# Nanobody mutations at the surface of a Pseudomonas acyl carrier protein

A helical phenylalanine, flanked by valines and an arginine, marked the site on the target, an acyl carrier protein from Pseudomonas (possibly a single domain of it). The binder was a 116-residue nanobody. All structures and binding effects described here were computed and would need to be confirmed by experiment.

Target sequence: MNLSRDDIATLWKKHLHVEIVTDQDNFFELGGDSIQVLHLVYELSAQYSTGMDVRLFFSNPTPAGLLAATTHSH

Starting nanobody: QVQLQESGGGLVQPGGSLRLSCAASGDVSSILLIGWYRQSPGKQRELVATILSSGSTSHVYSVKGRFTISRENAKNAWYLQMNSLKPEDTGVYYCHALSSDLEISWGQGTQVTVSS

Backbone model:
């Protein structure tokens, strides 16, 4: 399964309780924490059958960064 | 594994300051994020501030402008500088770490009491 930009925006909205998401919205600046990272990893596996390169995500923890971090797990 | 030890808590009057420290040992290079949480009596543990291994920081609204999370470059230590303290800041403050293997580590906590 392939994540879309819209899927990732939905994940940001869901876990961070925001209504508008841009490709550069930082997960942690919007109030994300380590527990929400674990929930994100779980949801990627359960709903999208994909993993996340955690170190790569932390280097750019944005929607664009998540897209890059999930393509490596393939 | 990562082990964490907090220090720096104490009793302070409203308007006062404290600096909390979190010392890490073990597999410190695996740490992706350090966070400070606090737990007030009768409440659940809540996030206060985070710092990423990149140096990027964030603070919850209730402490912005008063608390600053930082890292000491020469040591495996992180700080929470707490200024303009209020009675509602009273609680046990915990340091935690998220490691690259997705393990979460917690310290034992340090008591902060803001009271006349």
């Amino acid at each position: 399964m392939n994540l879309s930009r819209d899927d990732i925006a939905t994940l940001w909205k869901k876990h961070l309780h925001v209504e508008i998401v841009t490709d550069q919205d930082n997960f942690f600046e919007l109030g994300g924490d380590s527990i929400q990272v674990l929930h994100l990893v779980y949801e990627l596996s359960a709903q999208y059958s994909t993993g996340m390169d955690v170190r790569l995500f932390f280097s750019n923890p944005t929607p664009a960064g998540l897209l890059a971090a999930t393509t490596h797990s393939h | 594994q990562v082990q964490l030890q907090e220090s720096g808590g104490g009793l302070v009057q409203p308007g006062g300051s404290l600096r909390l420290s979190c010392a890490a040992s073990g597999d410190v290079s695996s740490i992706l994020l350090i966070g400070w949480y606090r737990q007030s009596p009768g409440k659940q543990r809540e996030l206060v501030a985070t710092i990423l291994s990149s140096g990027s920081t964030s603070h919850v609204y209730s402490v912005k402008g008063r608390f600053t999370i930082s890292r000491e470059n020469a040591k495996n230590a992180w700080y929470l500088q707490m200024n303009s303290l209020k009675p509602e800041d009273t609680g046990v403050y915990y340091c935690h770490a998220l490691s690259s293997d997705l393990e979460i580590s917690w310290g034992q906590g340090t008591q902060v009491t803001v009271s006349s």

Numbering runs sequentially along each chain and follows no antibody scheme. The mostly helical site comprised the target's aromatic F28 and F58, aliphatic I35, V37, L38, V41 and V54, and polar neighbours including E29, D33, S34 and R55. All mutations were in the nanobody. Each mutant was built from, and compared with, the best design so far, called the reference.

## CDR1 and the target's aromatic patch

The first mutant was L32->M + L33->M. In CDR1, L32 had rested against the target's V54, R55 and F58, and L33 against its F28 and F58. The modelled complex appeared about as stable as the reference, which was retained. Both methionines kept the same partners, suggesting that a flexible nonpolar chain could stand in for leucine here.

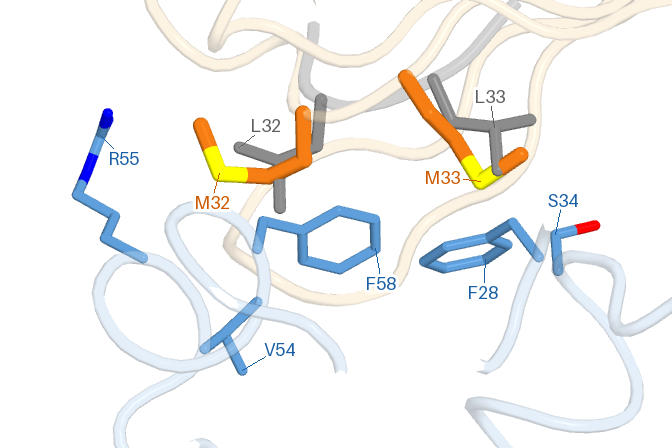
L32->M + L33->M near target F28, V54, R55 and F58, with old side chains gray, new ones orange and target residues blue, as in all close-ups. The close-ups each come from a single predicted structure, whose polar contacts are dashed; the text counts only contacts that most of the models share.

S29->T altered a CDR1 serine that only grazed the target's R55. No appreciable change in affinity was predicted, and the mutation was not kept. Threonine was equally peripheral, so its extra methyl group probably had little to engage.

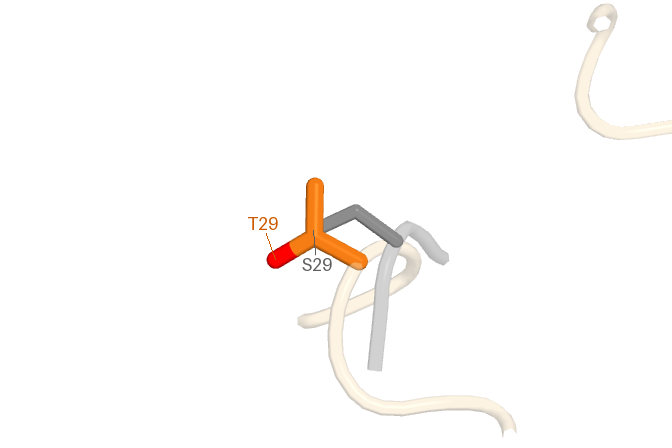
S29->T, with no target residue close enough to be drawn.

## CDR2, CDR3 and the target's aliphatic patch

S54->D + L102->R combined a CDR2 position lacking any stable target contact with a CDR3 leucine that lay on the target's L38, V41 and V54. Per the model, binding fell sharply, and the mutant was discarded. It could not be placed reliably on the target. A charged arginine would suit that nonpolar patch poorly, although the aspartate may also have contributed.

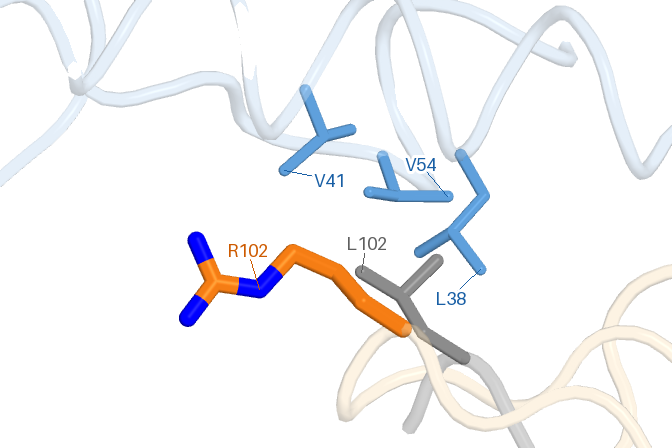
L102->R beside target L38, V41 and V54.

In S58->L + S100->W + L102->V, the original CDR2 serine had hydrogen-bonded to the backbone of target F28, and S100 in CDR3 had both packed against and hydrogen-bonded to target R55. L102 had covered the aliphatic patch. The predicted complex was far less stable than the reference and was set aside. No dependable binding geometry emerged. Removing both hydroxyl groups, adding a bulky indole and shortening residue 102 were all plausible causes.

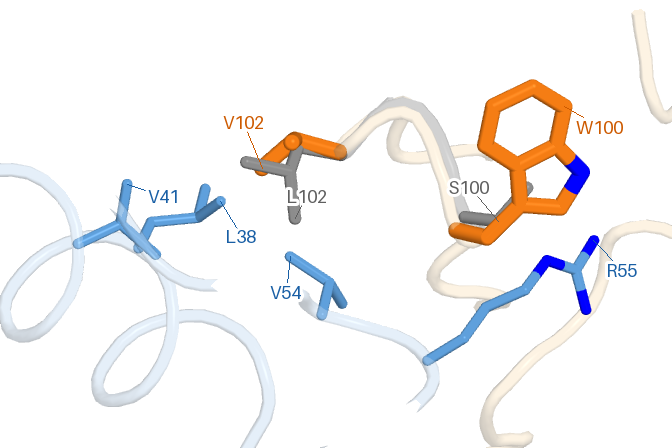
L102->V + S100->W laid onto the earlier design's pose, near target L38, V41, V54 and R55.

L52->G + S100->T + L102->F changed the CDR2 leucine touching target F28 and F58, together with the same CDR3 partners of R55 and the aliphatic patch. A large loss of affinity was predicted, so the reference stood. The mutant's position on the target was uncertain. Glycine offered no side chain to cover the aromatic rings, and phenylalanine may have fitted poorly at 102, but the individual effects were not resolved.

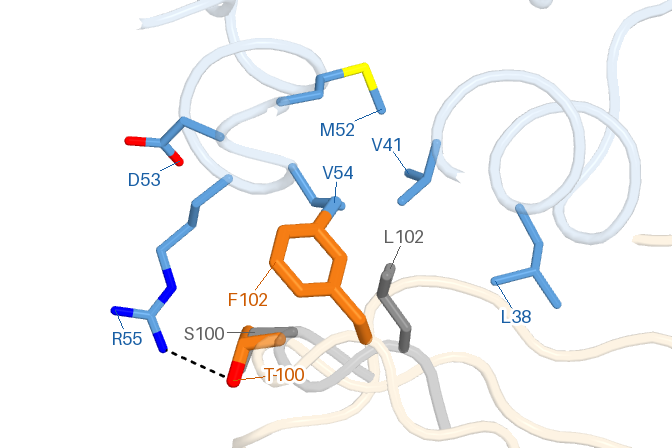
L102->F + S100->T near target L38, V41, V54 and R55.

## The rim of the site

S30->E + S58->M + I104->L involved all three CDRs. S30 had lightly brushed target R55, S58 had bonded to the backbone of target F28, and I104 had contacted target I35 and L38. Modelled binding moved upward, and this mutant became the reference. E30 formed a salt bridge with R55, M58 traded the hydrogen bond for packing against target F28 and E29, and L104 retained only L38. Charge pairing, added nonpolar contact or a better-fitting leucine could each have helped, and this comparison could not separate them.

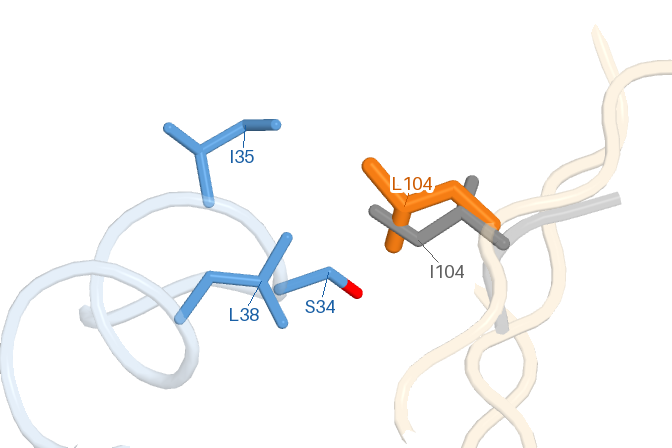
I104->L beside target S34, I35 and L38.

## Around the target's R55 and F58

S100->L replaced the CDR3 serine that touched and hydrogen-bonded to target R55. The computed complex appeared about as stable as the reference, and serine was retained. Leucine lost the bond but packed against target V54 as well as R55, so the added nonpolar contact may have offset the loss.

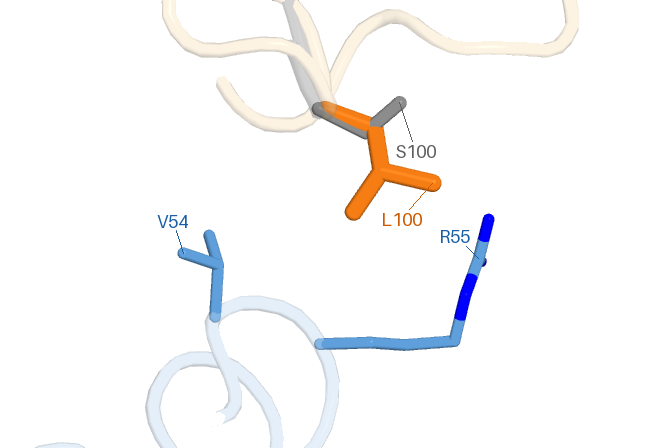
S100->L beside target V54 and R55.

L32->F + L33->I + L98->M changed three leucines around target F58. In the reference, L32 also touched target R55, L33 touched F28, and L98 in CDR3 touched S34 and V37. The prediction was a loss of affinity, and the mutant was dropped.

The new side chains kept those partners, while the nanobody's F32 also reached target V54, M98 reached L38, and M58 reached G31. However, nanobody H96 lost its packing against target S34, and S100 lost its hydrogen bond to R55. The altered shapes may have shifted neighbouring residues, illustrating that a wider set of contacts need not mean a better fit.

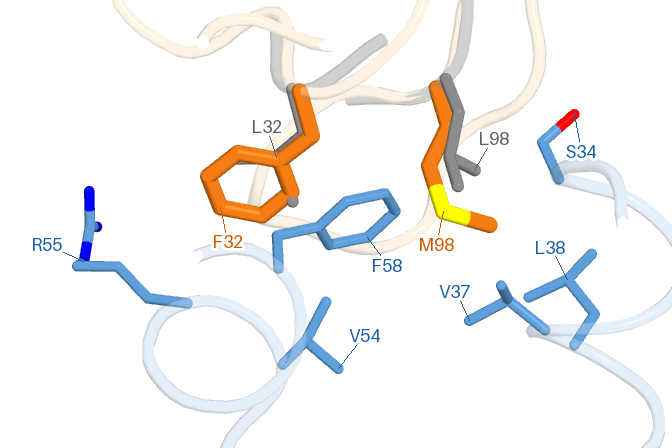
L98->M + L32->F among target S34, V37, L38, V54, R55 and F58.

S100->W was next examined alone, again replacing the hydroxyl that bonded to target R55. Per the model, binding moved downward, and serine stayed. Tryptophan lay against R55 without the hydrogen bond. Since leucine had given up that bond at no evident cost, the indole's bulk or its failure to reach target V54 was a likelier explanation than the missing bond alone.

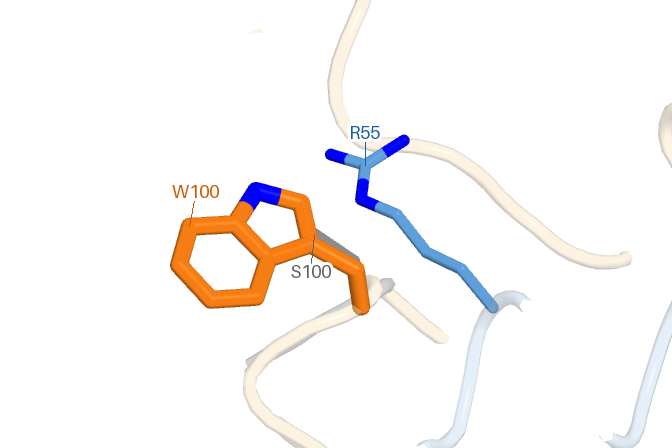
S100->W beside target R55.

## The CDR3 leucines against the target's helices

L98->Q + L102->F replaced the leucine on target S34, V37 and F58 and the leucine on target L38, V41 and V54. The complex was predicted to be much less stable than the reference and was not pursued. The model found no convincing orientation. A polar amide on a largely nonpolar surface, a rigid ring at 102, or both may have disrupted the fit.

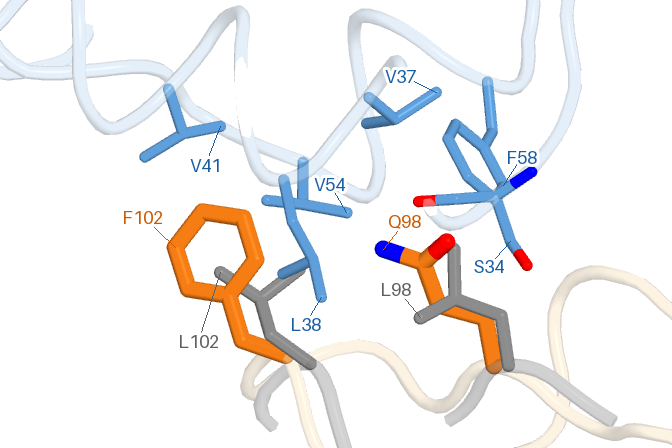
L98->Q + L102->F near target S34, V37, L38, V41, V54 and F58.

L98->E + S100->N changed the same leucine beside target V37 and F58, plus the serine bonded to target R55. Predicted affinity dropped steeply, leaving the reference in place. The binding mode was poorly defined. Burying a carboxylate against valine and phenylalanine would be costly, though an effect of the asparagine could not be excluded.

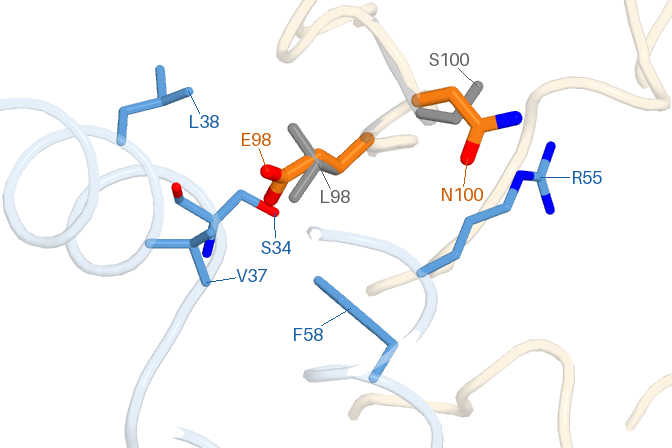
L98->E + S100->N laid onto the earlier design's pose, near target S34, V37, R55 and F58.

L102->K changed only the leucine covering target L38, V41 and V54. Modelled binding fell far below that of the reference, and leucine was kept. No reliable placement was obtained, but here a single mutation was responsible. The aliphatic patch presumably could not compensate for stripping water from a charged amine. The earlier valine and phenylalanine mutants hinted that shape mattered too, although both types carried other mutations.

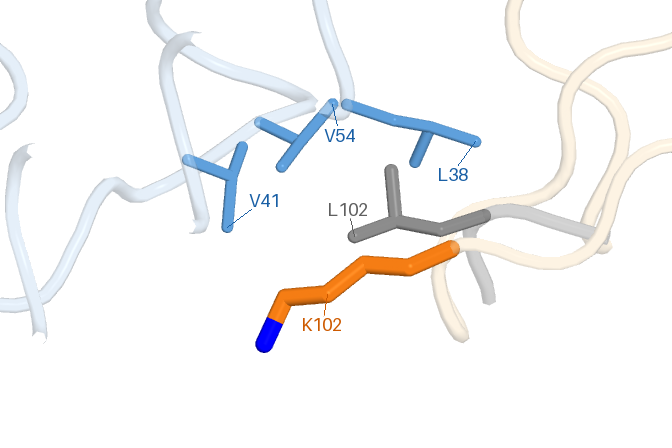
L102->K beside target L38, V41 and V54.

## CDR1 and CDR2 along the target's F28 and R55

S29->T + L33->Y paired the serine at the fringe of target R55 with the leucine on target F28 and F58. The modelled complex appeared more stable than the reference, and both mutations were carried forward. T29 remained marginal, whereas Y33 kept both phenylalanines and extended to target D33 and S34. Nanobody L32 regained contact with target V54, while M58 lost target F28.

Because S29->T alone had been neutral in the starting design, tyrosine was the probable source of the gain. Its ring and hydroxyl would suit an aromatic patch with a polar border.

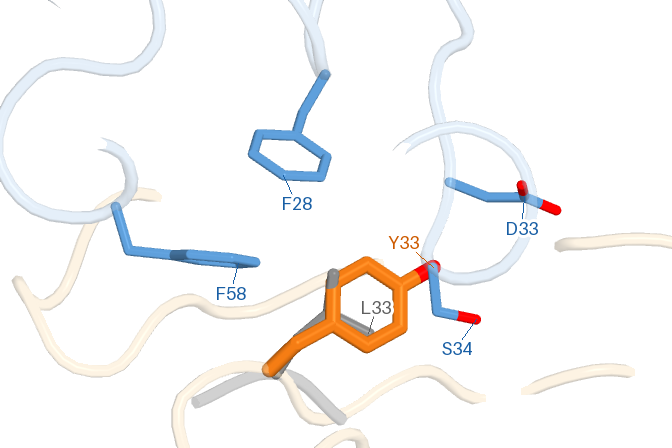
L33->Y among target F28, D33, S34 and F58.

E30->S restored the original CDR1 serine in place of the glutamate paired with target R55. Essentially no change in affinity was predicted, and glutamate remained in the reference. Serine made only glancing contact with R55. The salt bridge therefore seemed dispensable in this background, perhaps because water competes effectively for charges at an interface edge.

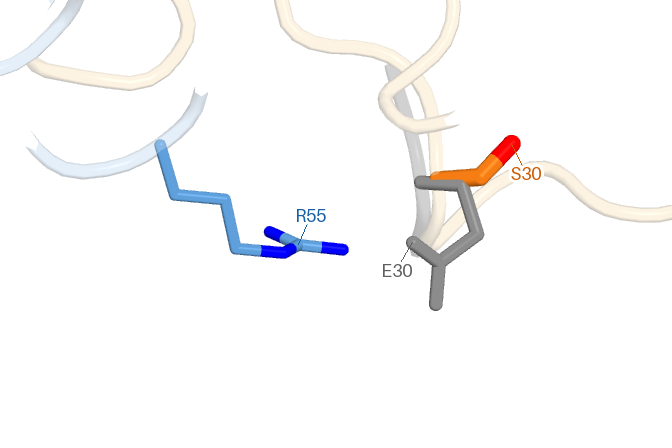
E30->S beside target R55.

L52->I changed the branching of the CDR2 residue lying on target F28 and F58. Per the model, binding rose, and the mutant became the reference. Isoleucine kept both rings and also reached target P61. Nanobody S56 gained a hydrogen bond to target E29, while framework Y37 lost its bond to target D33. As the two side chains are isomers, the benefit probably came from shape and a small resettling of the loop.

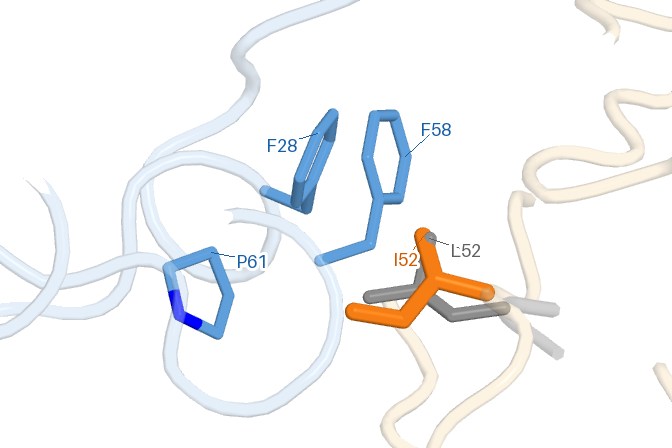
L52->I beside target F28, F58 and P61.

## Loop positions across the interface

D101->S altered a CDR3 aspartate that had no persistent contact with the target. The computed stability of the complex was about that of the reference, which was retained. Serine did not engage the target either, consistent with a side chain whose charge mattered little to the interface.

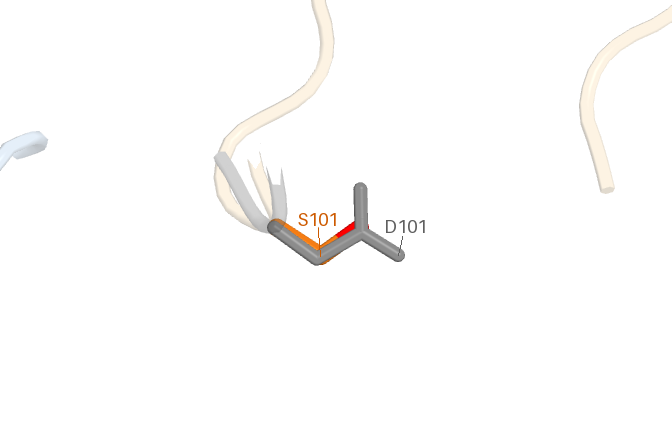
D101->S, with no target residue near enough to be drawn.

In S56->N + L98->G + S100->T, the CDR2 serine had bonded to target E29, L98 had rested on target S34, V37 and F58, and S100 now only packed against target R55. A severe loss of affinity was predicted, and the mutant was rejected. Its arrangement on the target could not be established. Glycine would leave a gap and loosen CDR3, in keeping with the poor predictions for all other mutants at 98, but none of them changed that position alone.

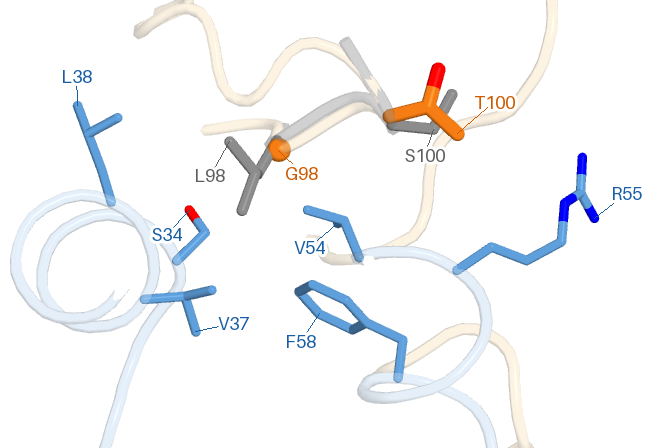
L98->G + S100->T near target S34, V37, R55 and F58.

M58->N replaced the CDR2 methionine, which by then touched only target E29. Modelled binding moved neither up nor down to any clear degree, and methionine stayed. Asparagine made the same contact, suggesting that this position no longer required a long nonpolar chain.

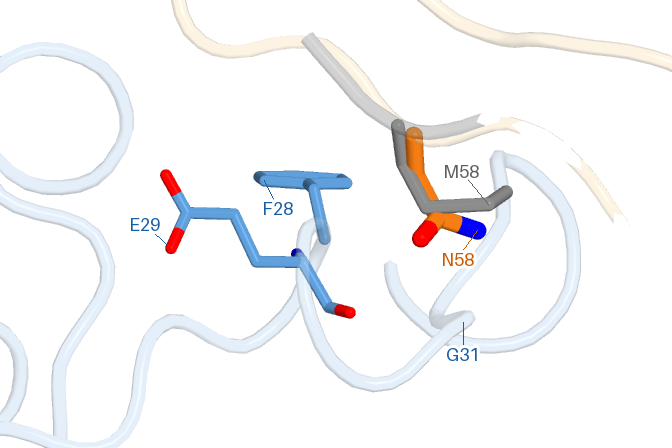
M58->N near target F28, E29 and G31.

L32->Y + S100->I changed the CDR1 leucine on target V54, R55 and F58 and the CDR3 serine against R55. The predicted complex was less stable than the reference and was not adopted. Tyrosine kept the leucine's partners, while isoleucine scarcely reached R55. Weaker packing at 100 or an oversized ring at 32 might have been responsible. The latter would also fit the earlier mutant containing L32->F.

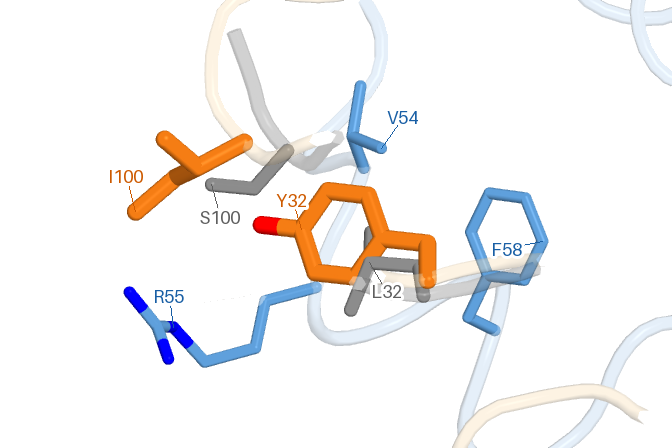
L32->Y + S100->I beside target V54, R55 and F58.

## The resulting interface

The best design overall carried S29->T + S30->E + L33->Y + L52->I + S58->M + I104->L. It was predicted to bind far better than the starting nanobody, with moderate confidence in the modelled interface.

Final nanobody: QVQLQESGGGLVQPGGSLRLSCAASGDVTEILYIGWYRQSPGKQRELVATIISSGSTMHVYSVKGRFTISRENAKNAWYLQMNSLKPEDTGVYYCHALSSDLELSWGQGTQVTVSS

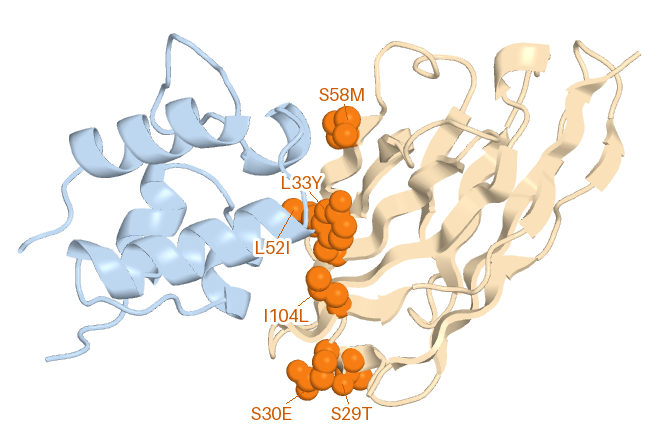
The final complex, with the target pale blue, the nanobody pale orange and side chains that differ from the start shown as orange spheres.

The predictions favored well-fitted nonpolar cover over two neighbouring patches. Around the target's F28 and F58, they preferred tyrosine at nanobody position 33, reaching the polar border, and isoleucine at 52, reaching target P61. Leucine at 32 completed this patch, and methionine was also tolerated when tested alongside L33->M. Along the target's V37, L38, V41 and V54, they favored keeping the CDR3 leucines at 98 and 102. Leucine at 104 lay on target L38, although its own contribution was never isolated.

The rim appeared more permissive. Nanobody H96 and S56 supplied hydrogen bonds to target S34 and E29, while position 30 accepted glutamate or serine, 58 methionine or asparagine, 100 serine or leucine, and 101 aspartate or serine.

The predictions argued most directly against lysine at nanobody position 102 and tryptophan at 100. On the weaker evidence of combined mutations, they also disfavored other replacements at 102, polar, charged or missing side chains at 98, glycine at 52 and aromatic rings at 32.